Edits to a nanobody against a winged helix protein

The target is a bacterial winged helix DNA-binding domain-containing protein: MTPDGFDELIHPSTRLSLMATLAAADWAEFAYLKEQLGLSDSALSKQLSTLEDAGYLTTDRQATGRRRTVRAQLTDRGRNAFAGHMAALQAIVAQSLAK

The starting nanobody, numbered sequentially along its chain, is: EVQLVESGGGVVQPGRSLRLSCAASGFNISTYNMHWVRQAPGKGLEWIGNIGLLGLTNYNPSLKSLVTISRDDSTNTLYLQMNSLRAEDTAIYYCARRGGGSPGYTPGSPYFSSWGKGTLVTVSS

Folding the sequences together gives this model.
Amino acid sequence: MTPDGFDELIHPSTRLSLMATLAAADWAEFAYLKEQLGLSDSALSKQLSTLEDAGYLTTDRQATGRRRTVRAQLTDRGRNAFAGHMAALQAIVAQSLAK
Amino acid sequence: EVQLVESGGGVVQPGRSLRLSCAASGFNISTYNMHWVRQAPGKGLEWIGNIGLLGLTNYNPSLKSLVTISRDDSTNTLYLQMNSLRAEDTAIYYCARRGGGSPGYTPGSPYFSSWGKGTLVTVSS
Repeated sequence: MTPDGFDELIHPSTRLSLMATLAAADWAEFAYLKEQLGLSDSALSKQLSTLEDAGYLTTDRQATGRRRTVRAQLTDRGRNAFAGHMAALQAIVAQSLAK
Repeated sequence: EVQLVESGGGVVQPGRSLRLSCAASGFNISTYNMHWVRQAPGKGLEWIGNIGLLGLTNYNPSLKSLVTISRDDSTNTLYLQMNSLRAEDTAIYYCARRGGGSPGYTPGSPYFSSWGKGTLVTVSS
């Protein structure tokens, strides 16, 4: 059916984009993620909570001047899960190109 | 402990090629987006390019024809190949990992969260 490493939690387009954005960096601030993904505060917060509950990322509150910020960072498990999912997608495409 | 150690710099003549190395330890470079940046004397940081998941690369458009980034996952080493070197390529070259947003978030400001001490390349006739 699906290749090994395909991750149903990561696959929906919004979470895929969020995971890709986080994988490109050591960590990302909430405002940065909103800007990159074009999401509302509530939509981004929901996506981060879903991934944090799965153990794929952690969040940390930062105090910077008079602003509160949230910073998200992939766990090792999350980084590996994303890499595995991308390899699975690549395998699907490669199989199609061989036909 | 995350460590990045650049090497391969030196004095080279214009028009020559040079390959820089970045030995990484404390993490697996195959799952990170790794960057090369440089700083010429008296100038700010200039981004050269990156290599990320699946070996996908992106380059500064002004340097794209002159540089190639690669990595060797088995040795956890990042490479920068530079060709047709010019005097303006004289700089300290760093490999780095990047944060998403600056601390305290300043839009449009790149932030490199980990980087080495750099390796000096001098292009001199």

All structures and outcomes described here come from computed predictions rather than from measurements.

The first mutant carries Leu53Ile in CDR2, where leucine rests against the target's helical residues Phe82, Ala83 and Met86. Predicted recognition of the target is poorer than in the starting design, which remains the reference. The mutant cannot be placed reliably on the target. Isoleucine is similarly hydrophobic but branches closer to the backbone, so shape may matter at this patch.

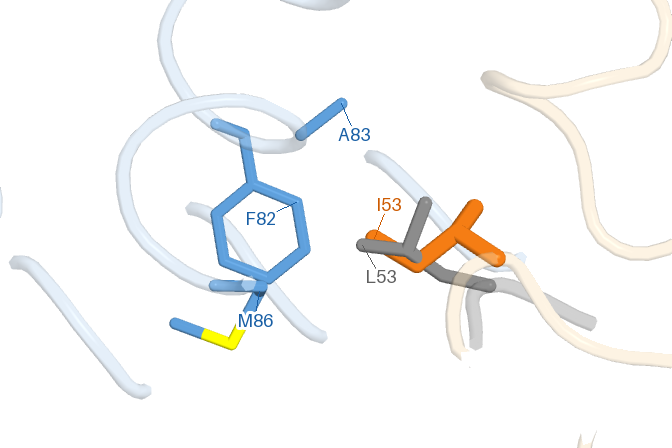
Leu53Ile beside target Phe82, Ala83 and Met86, with the old side chain in gray, the new one in orange and target residues in blue. The close-ups each come from a single predicted structure, whose polar contacts are dashed; the text goes by what most predictions agree on, which may be fewer bonds.

Gly104Phe adds an aromatic ring at a CDR3 position with no stable target contact. The edit is predicted to be neutral for binding and is not kept. The phenylalanine finds no lasting partner either, so its hydrophobic surface probably goes unused.

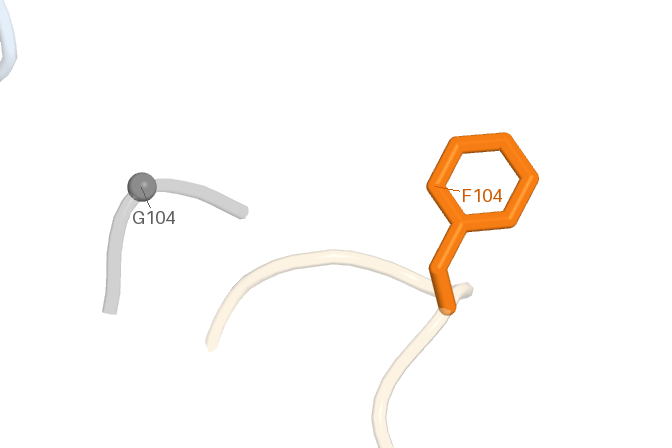
Gly104Phe, with the old binder superposed on the new pose and no target residue near enough to draw.

Arg98Trp alters a CDR3 residue that shares a backbone hydrogen bond with target Asp26. Predicted binding is lower, and arginine stays. No dependable bound arrangement emerges. Tryptophan can make the same backbone bond in principle, but its rigid bulk may prevent the loop from lining up.

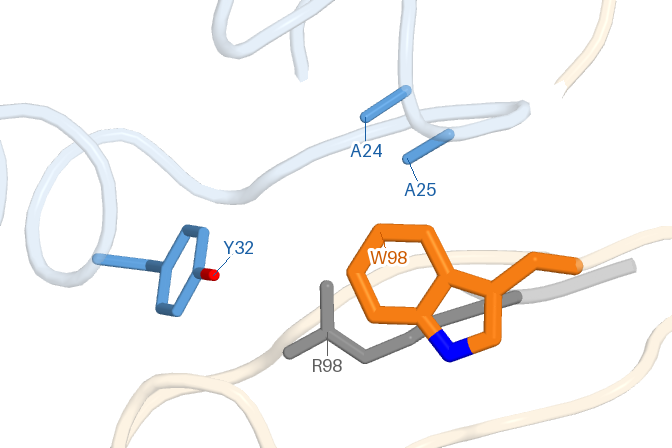
Arg98Trp with target Ala24, Ala25 and Tyr32.

Asn28Thr exchanges small polar residues in CDR1, at a site without persistent target contact. In this variant, modelled recognition is poorer than in the reference. Its position on the target is uncertain, and the contacts do not explain the loss.

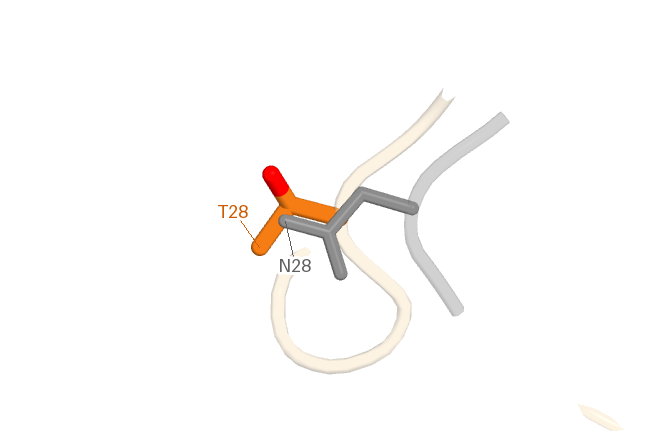
Asn28Thr, with no target residue close enough to show.

Arg97His replaces a CDR3 arginine that lies against target Asp26 and forms a salt bridge with it. The edit is predicted to be detrimental to binding. The complex is no longer modelled with confidence, plausibly because histidine, shorter and mostly uncharged, cannot pair as well with the carboxylate.

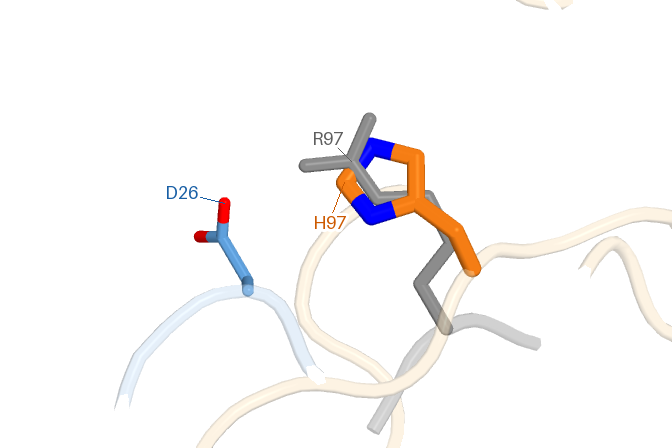
Arg97His with target Asp26.

Gly99Val puts a branched side chain where CDR3 only grazes target Ala25, Asp26 and Trp27. Computed binding is lower, so glycine is retained. There is no reliable pose to inspect, but valine's branching next to the backbone may restrict the loop or crowd its approach.

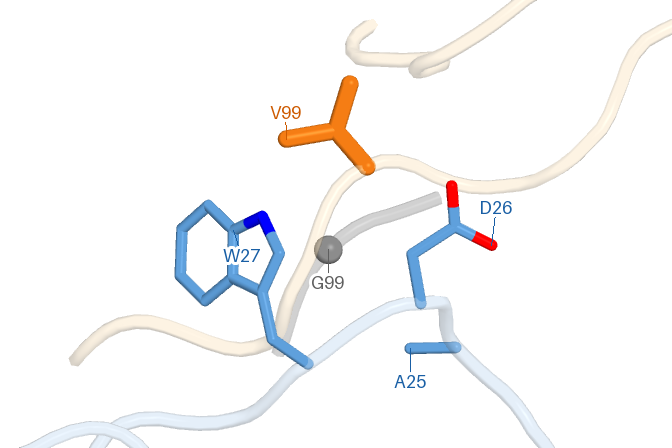
Gly99Val beside target Ala25, Asp26 and Trp27.

Tyr105Phe removes the hydroxyl from a CDR3 ring that leans on the target's Tyr32. Predicted recognition is about equal to that of the reference, which stands. Phe105 holds no steady contact, while the binder's own Tyr32, in CDR1, gains packing against target Asp26. The hydroxyl seems dispensable, although the gain may be offsetting a loss.

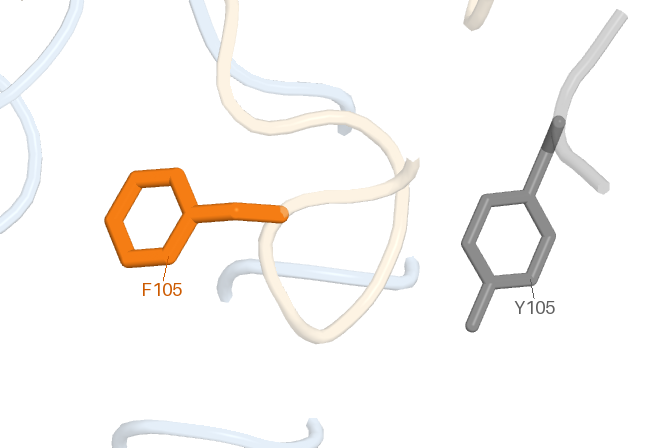
Tyr105Phe, with the old binder overlaid on the new pose and no target residue within drawing range.

Gly101Phe replaces a CDR3 glycine that just brushes target Trp27 and Tyr32. The edit is predicted to be highly beneficial for binding, and this mutant becomes the reference. Phe101 nestles against target Ala24, Ala25, Ala28 and Tyr32, and its backbone hydrogen-bonds to those of target Trp27 and Glu29, the partners of binder Gly100 in the starting design. Nearby, binder Gly99 gains backbone bonds to target Asp26 and Trp27, and binder Arg98 meets target Ala25.

In exchange, the binder gives up the hydrogen bond from Asn33 to target Ala24, the contact of Leu53 with target Met86, and the packing of Arg97 against target Asp26, though that salt bridge survives. The small alanines probably leave a nonpolar surface that a ring can cover, anchoring the loop where its backbone can pair with the target's.

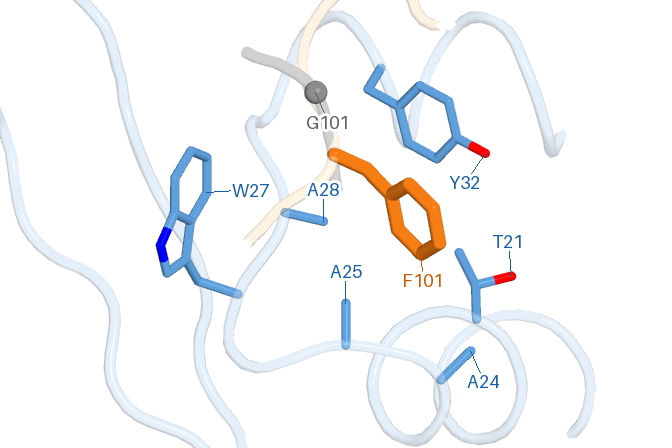
Gly101Phe among target Thr21, Ala24, Ala25, Trp27, Ala28 and Tyr32.

Gly55Ser adds a small polar side chain in CDR2, where glycine has no regular partner on the target. Predicted binding is steady, and the edit is left behind. Serine also stays out of contact, which probably accounts for its lack of effect.

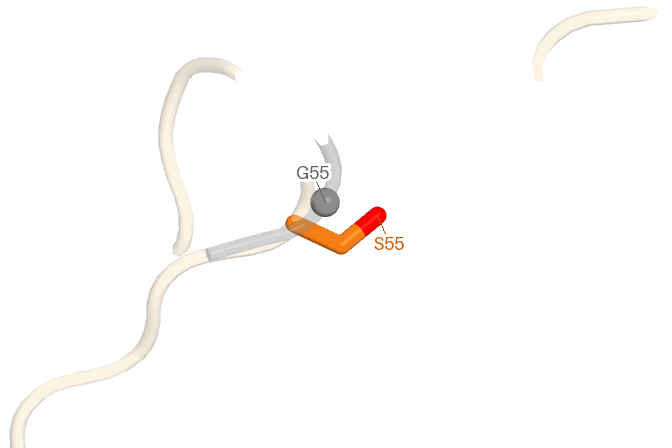
Gly55Ser, with no target residue near enough to appear.

Pro110Thr replaces a CDR3 proline that makes no sustained contact with the target. Modelled recognition is improved over the reference, and the edit is carried forward alongside Gly101Phe. Threonine makes no sustained contact either, so the contacts offer no explanation. Releasing proline's backbone constraint may help the loop settle.

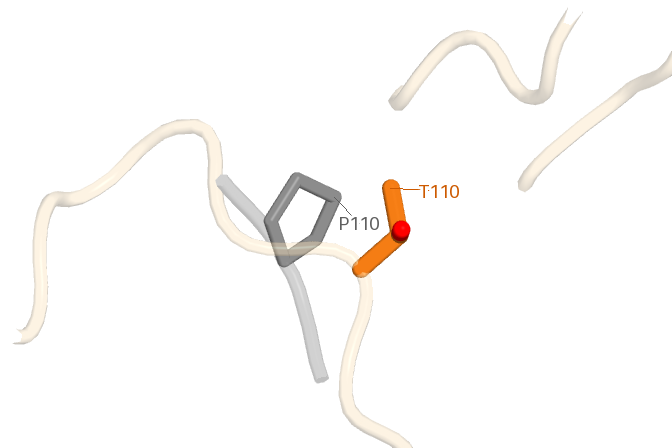
Pro110Thr, with no target residue close enough to draw.

Ser102Tyr enlarges a CDR3 residue that touches target Glu29 and hydrogen-bonds to it. The edit is expected to be neutral for binding and is not adopted. Tyrosine still lies against Glu29 but loses the hydrogen bond, suggesting that the bond contributes little or that the broader side chain compensates.

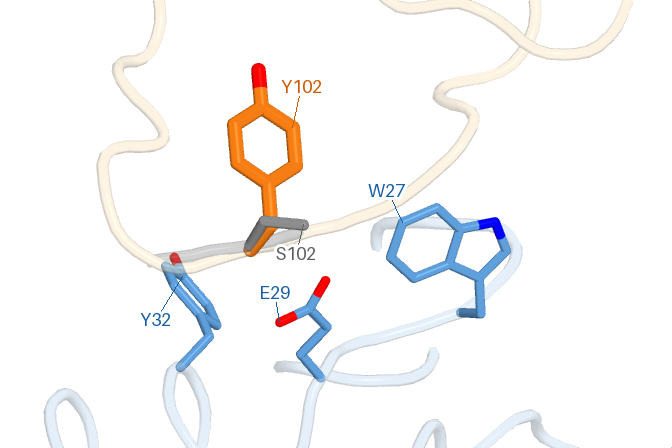
Ser102Tyr with target Trp27, Glu29 and Tyr32.

Gly99Asp introduces a carboxylate where the binder's backbone now pairs with target Asp26 and Trp27. Computed binding holds steady, and the reference is unchanged. Aspartate preserves the backbone pairing, hydrogen-bonds to Trp27 and packs against it, while binder Tyr111 loses its contact with that ring. These changes may cancel. The contrast with valine could reflect side-chain shape, but aspartate is also tested in a loop that already has Phe101 and Thr110.

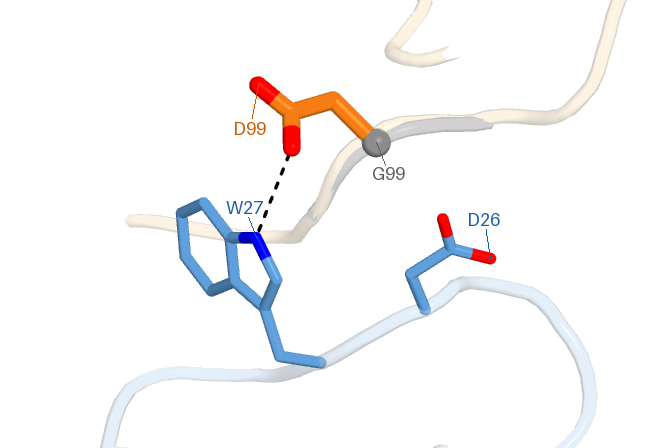
Gly99Asp beside target Asp26 and Trp27.

Tyr111Leu substitutes an aliphatic side chain for the CDR3 ring that rests on target Trp27. Predicted recognition roughly matches that of the reference, which keeps tyrosine. Leucine makes no stable target contact, implying that this meeting of rings adds little.

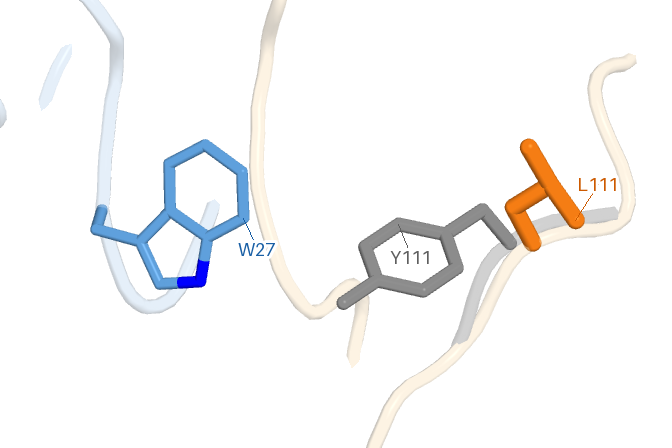
Tyr111Leu with target Trp27.

Tyr111Met replaces the same neighbor of target Trp27 with a flexible, unbranched side chain. Applied to this binder, it is predicted to be neutral and is not retained. Methionine also fails to engage the target steadily, further suggesting that the contact is optional.

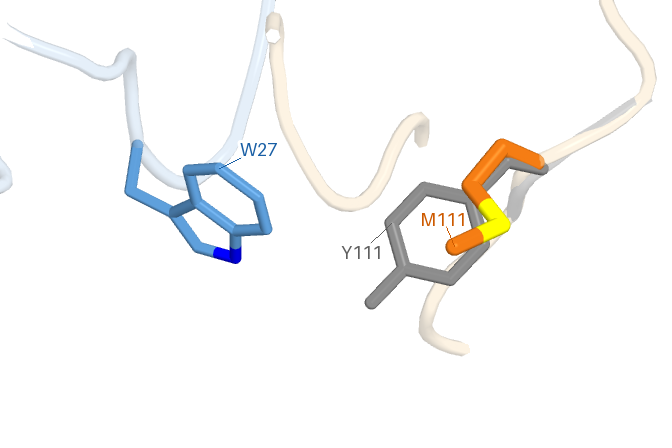
Tyr111Met with target Trp27.

Ser102Pro puts a cyclic residue in place of the serine that touches and hydrogen-bonds to target Glu29. Predicted binding is lower. Proline loses both interactions and lies against target Trp27 instead. Since tyrosine gives up the hydrogen bond without penalty, the likelier cause is the lost packing on Glu29 or a backbone constrained right beside binder Phe101.

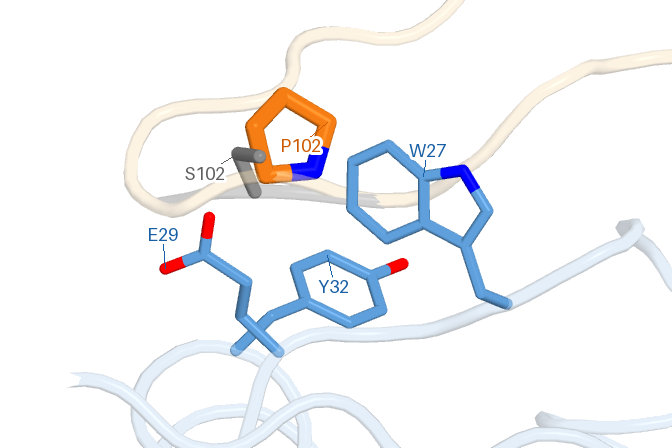
Ser102Pro with target Trp27, Glu29 and Tyr32.

Ser102Phe swaps that same partner of target Glu29 for a ring with no hydroxyl. Modelled recognition is about equal to that of the reference, and serine stays. Like tyrosine, phenylalanine maintains packing on Glu29 without the hydrogen bond, so the position appears tolerant of bulk.

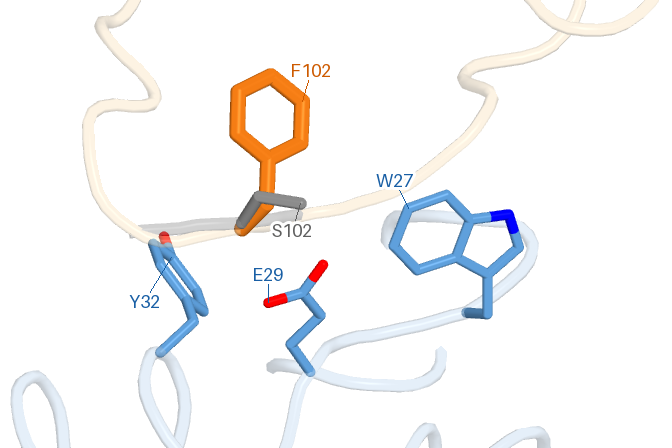
Ser102Phe with target Trp27, Glu29 and Tyr32.

Tyr105Ile exchanges the ring lying against the target's Tyr32 for a branched aliphatic group. The edit is predicted to be detrimental to binding. Ile105 has no lasting target contact, and binder Tyr111 parts from target Trp27. Other mutants lose each of these contacts without penalty, so the cause may be their combined loss or an effect of isoleucine on loop shape.

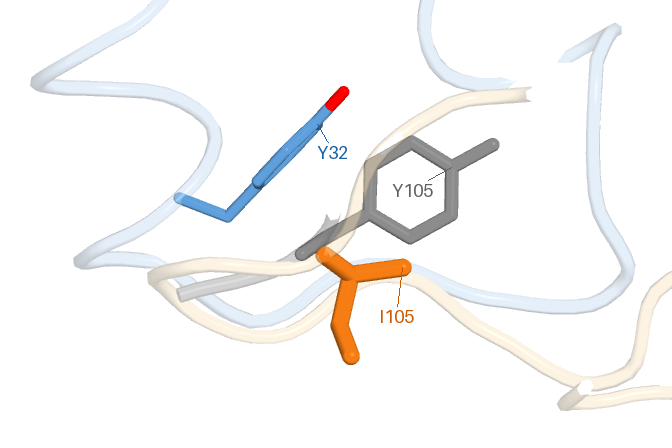
Tyr105Ile with the target's Tyr32.

The best design overall combines Gly101Phe and Pro110Thr. It is predicted to bind far better than the starting nanobody, and its interface is modelled with moderate confidence. Its sequence is: EVQLVESGGGVVQPGRSLRLSCAASGFNISTYNMHWVRQAPGKGLEWIGNIGLLGLTNYNPSLKSLVTISRDDSTNTLYLQMNSLRAEDTAIYYCARRGGFSPGYTPGSTYFSSWGKGTLVTVSS

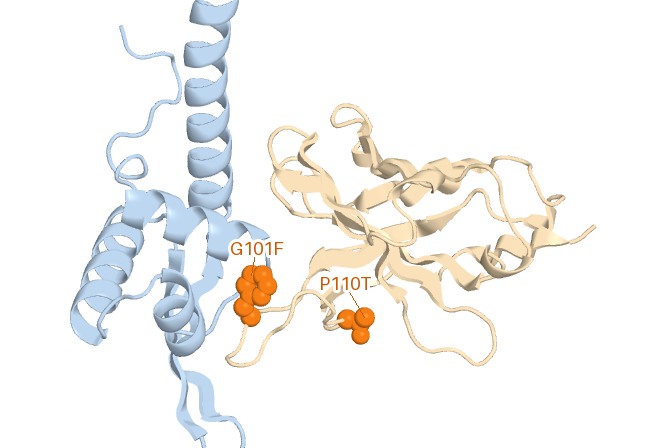
The whole final complex, with the target in pale blue, the binder in pale orange and the side chains of Phe101 and Thr110 as orange spheres.

Against this target, the predictions favor a CDR3 that pairs its backbone with the target loop from Asp26 to Glu29, through binder positions 98, 99 and 101. Above all they favor phenylalanine at 101, which in the final complex covers target Thr21, Ala24, Ala25, Ala28 and Tyr32. They also prefer arginine at binder position 97, for its salt bridge to target Asp26, and leucine at 53, against target Phe82 and Ala83. Threonine is preferred to proline at 110, apparently for indirect reasons. Further contacts, untested by edits, include hydrogen bonds from binder Thr31 and Tyr32 to target Arg79 and the packing of binder Leu54 against target Met86 and Gln90.

Elsewhere on the binder, the predictions accept serine or an aromatic residue at 102, tyrosine or phenylalanine at 105, and leucine or methionine in place of Tyr111. They disfavor proline at 102, histidine at 97, tryptophan at 98, and the beta-branched replacements tried at 28, 53, 99 and 105. Added bulk is predicted to help only at 101, where it finds a nonpolar surface to cover while the backbone stays paired with the target.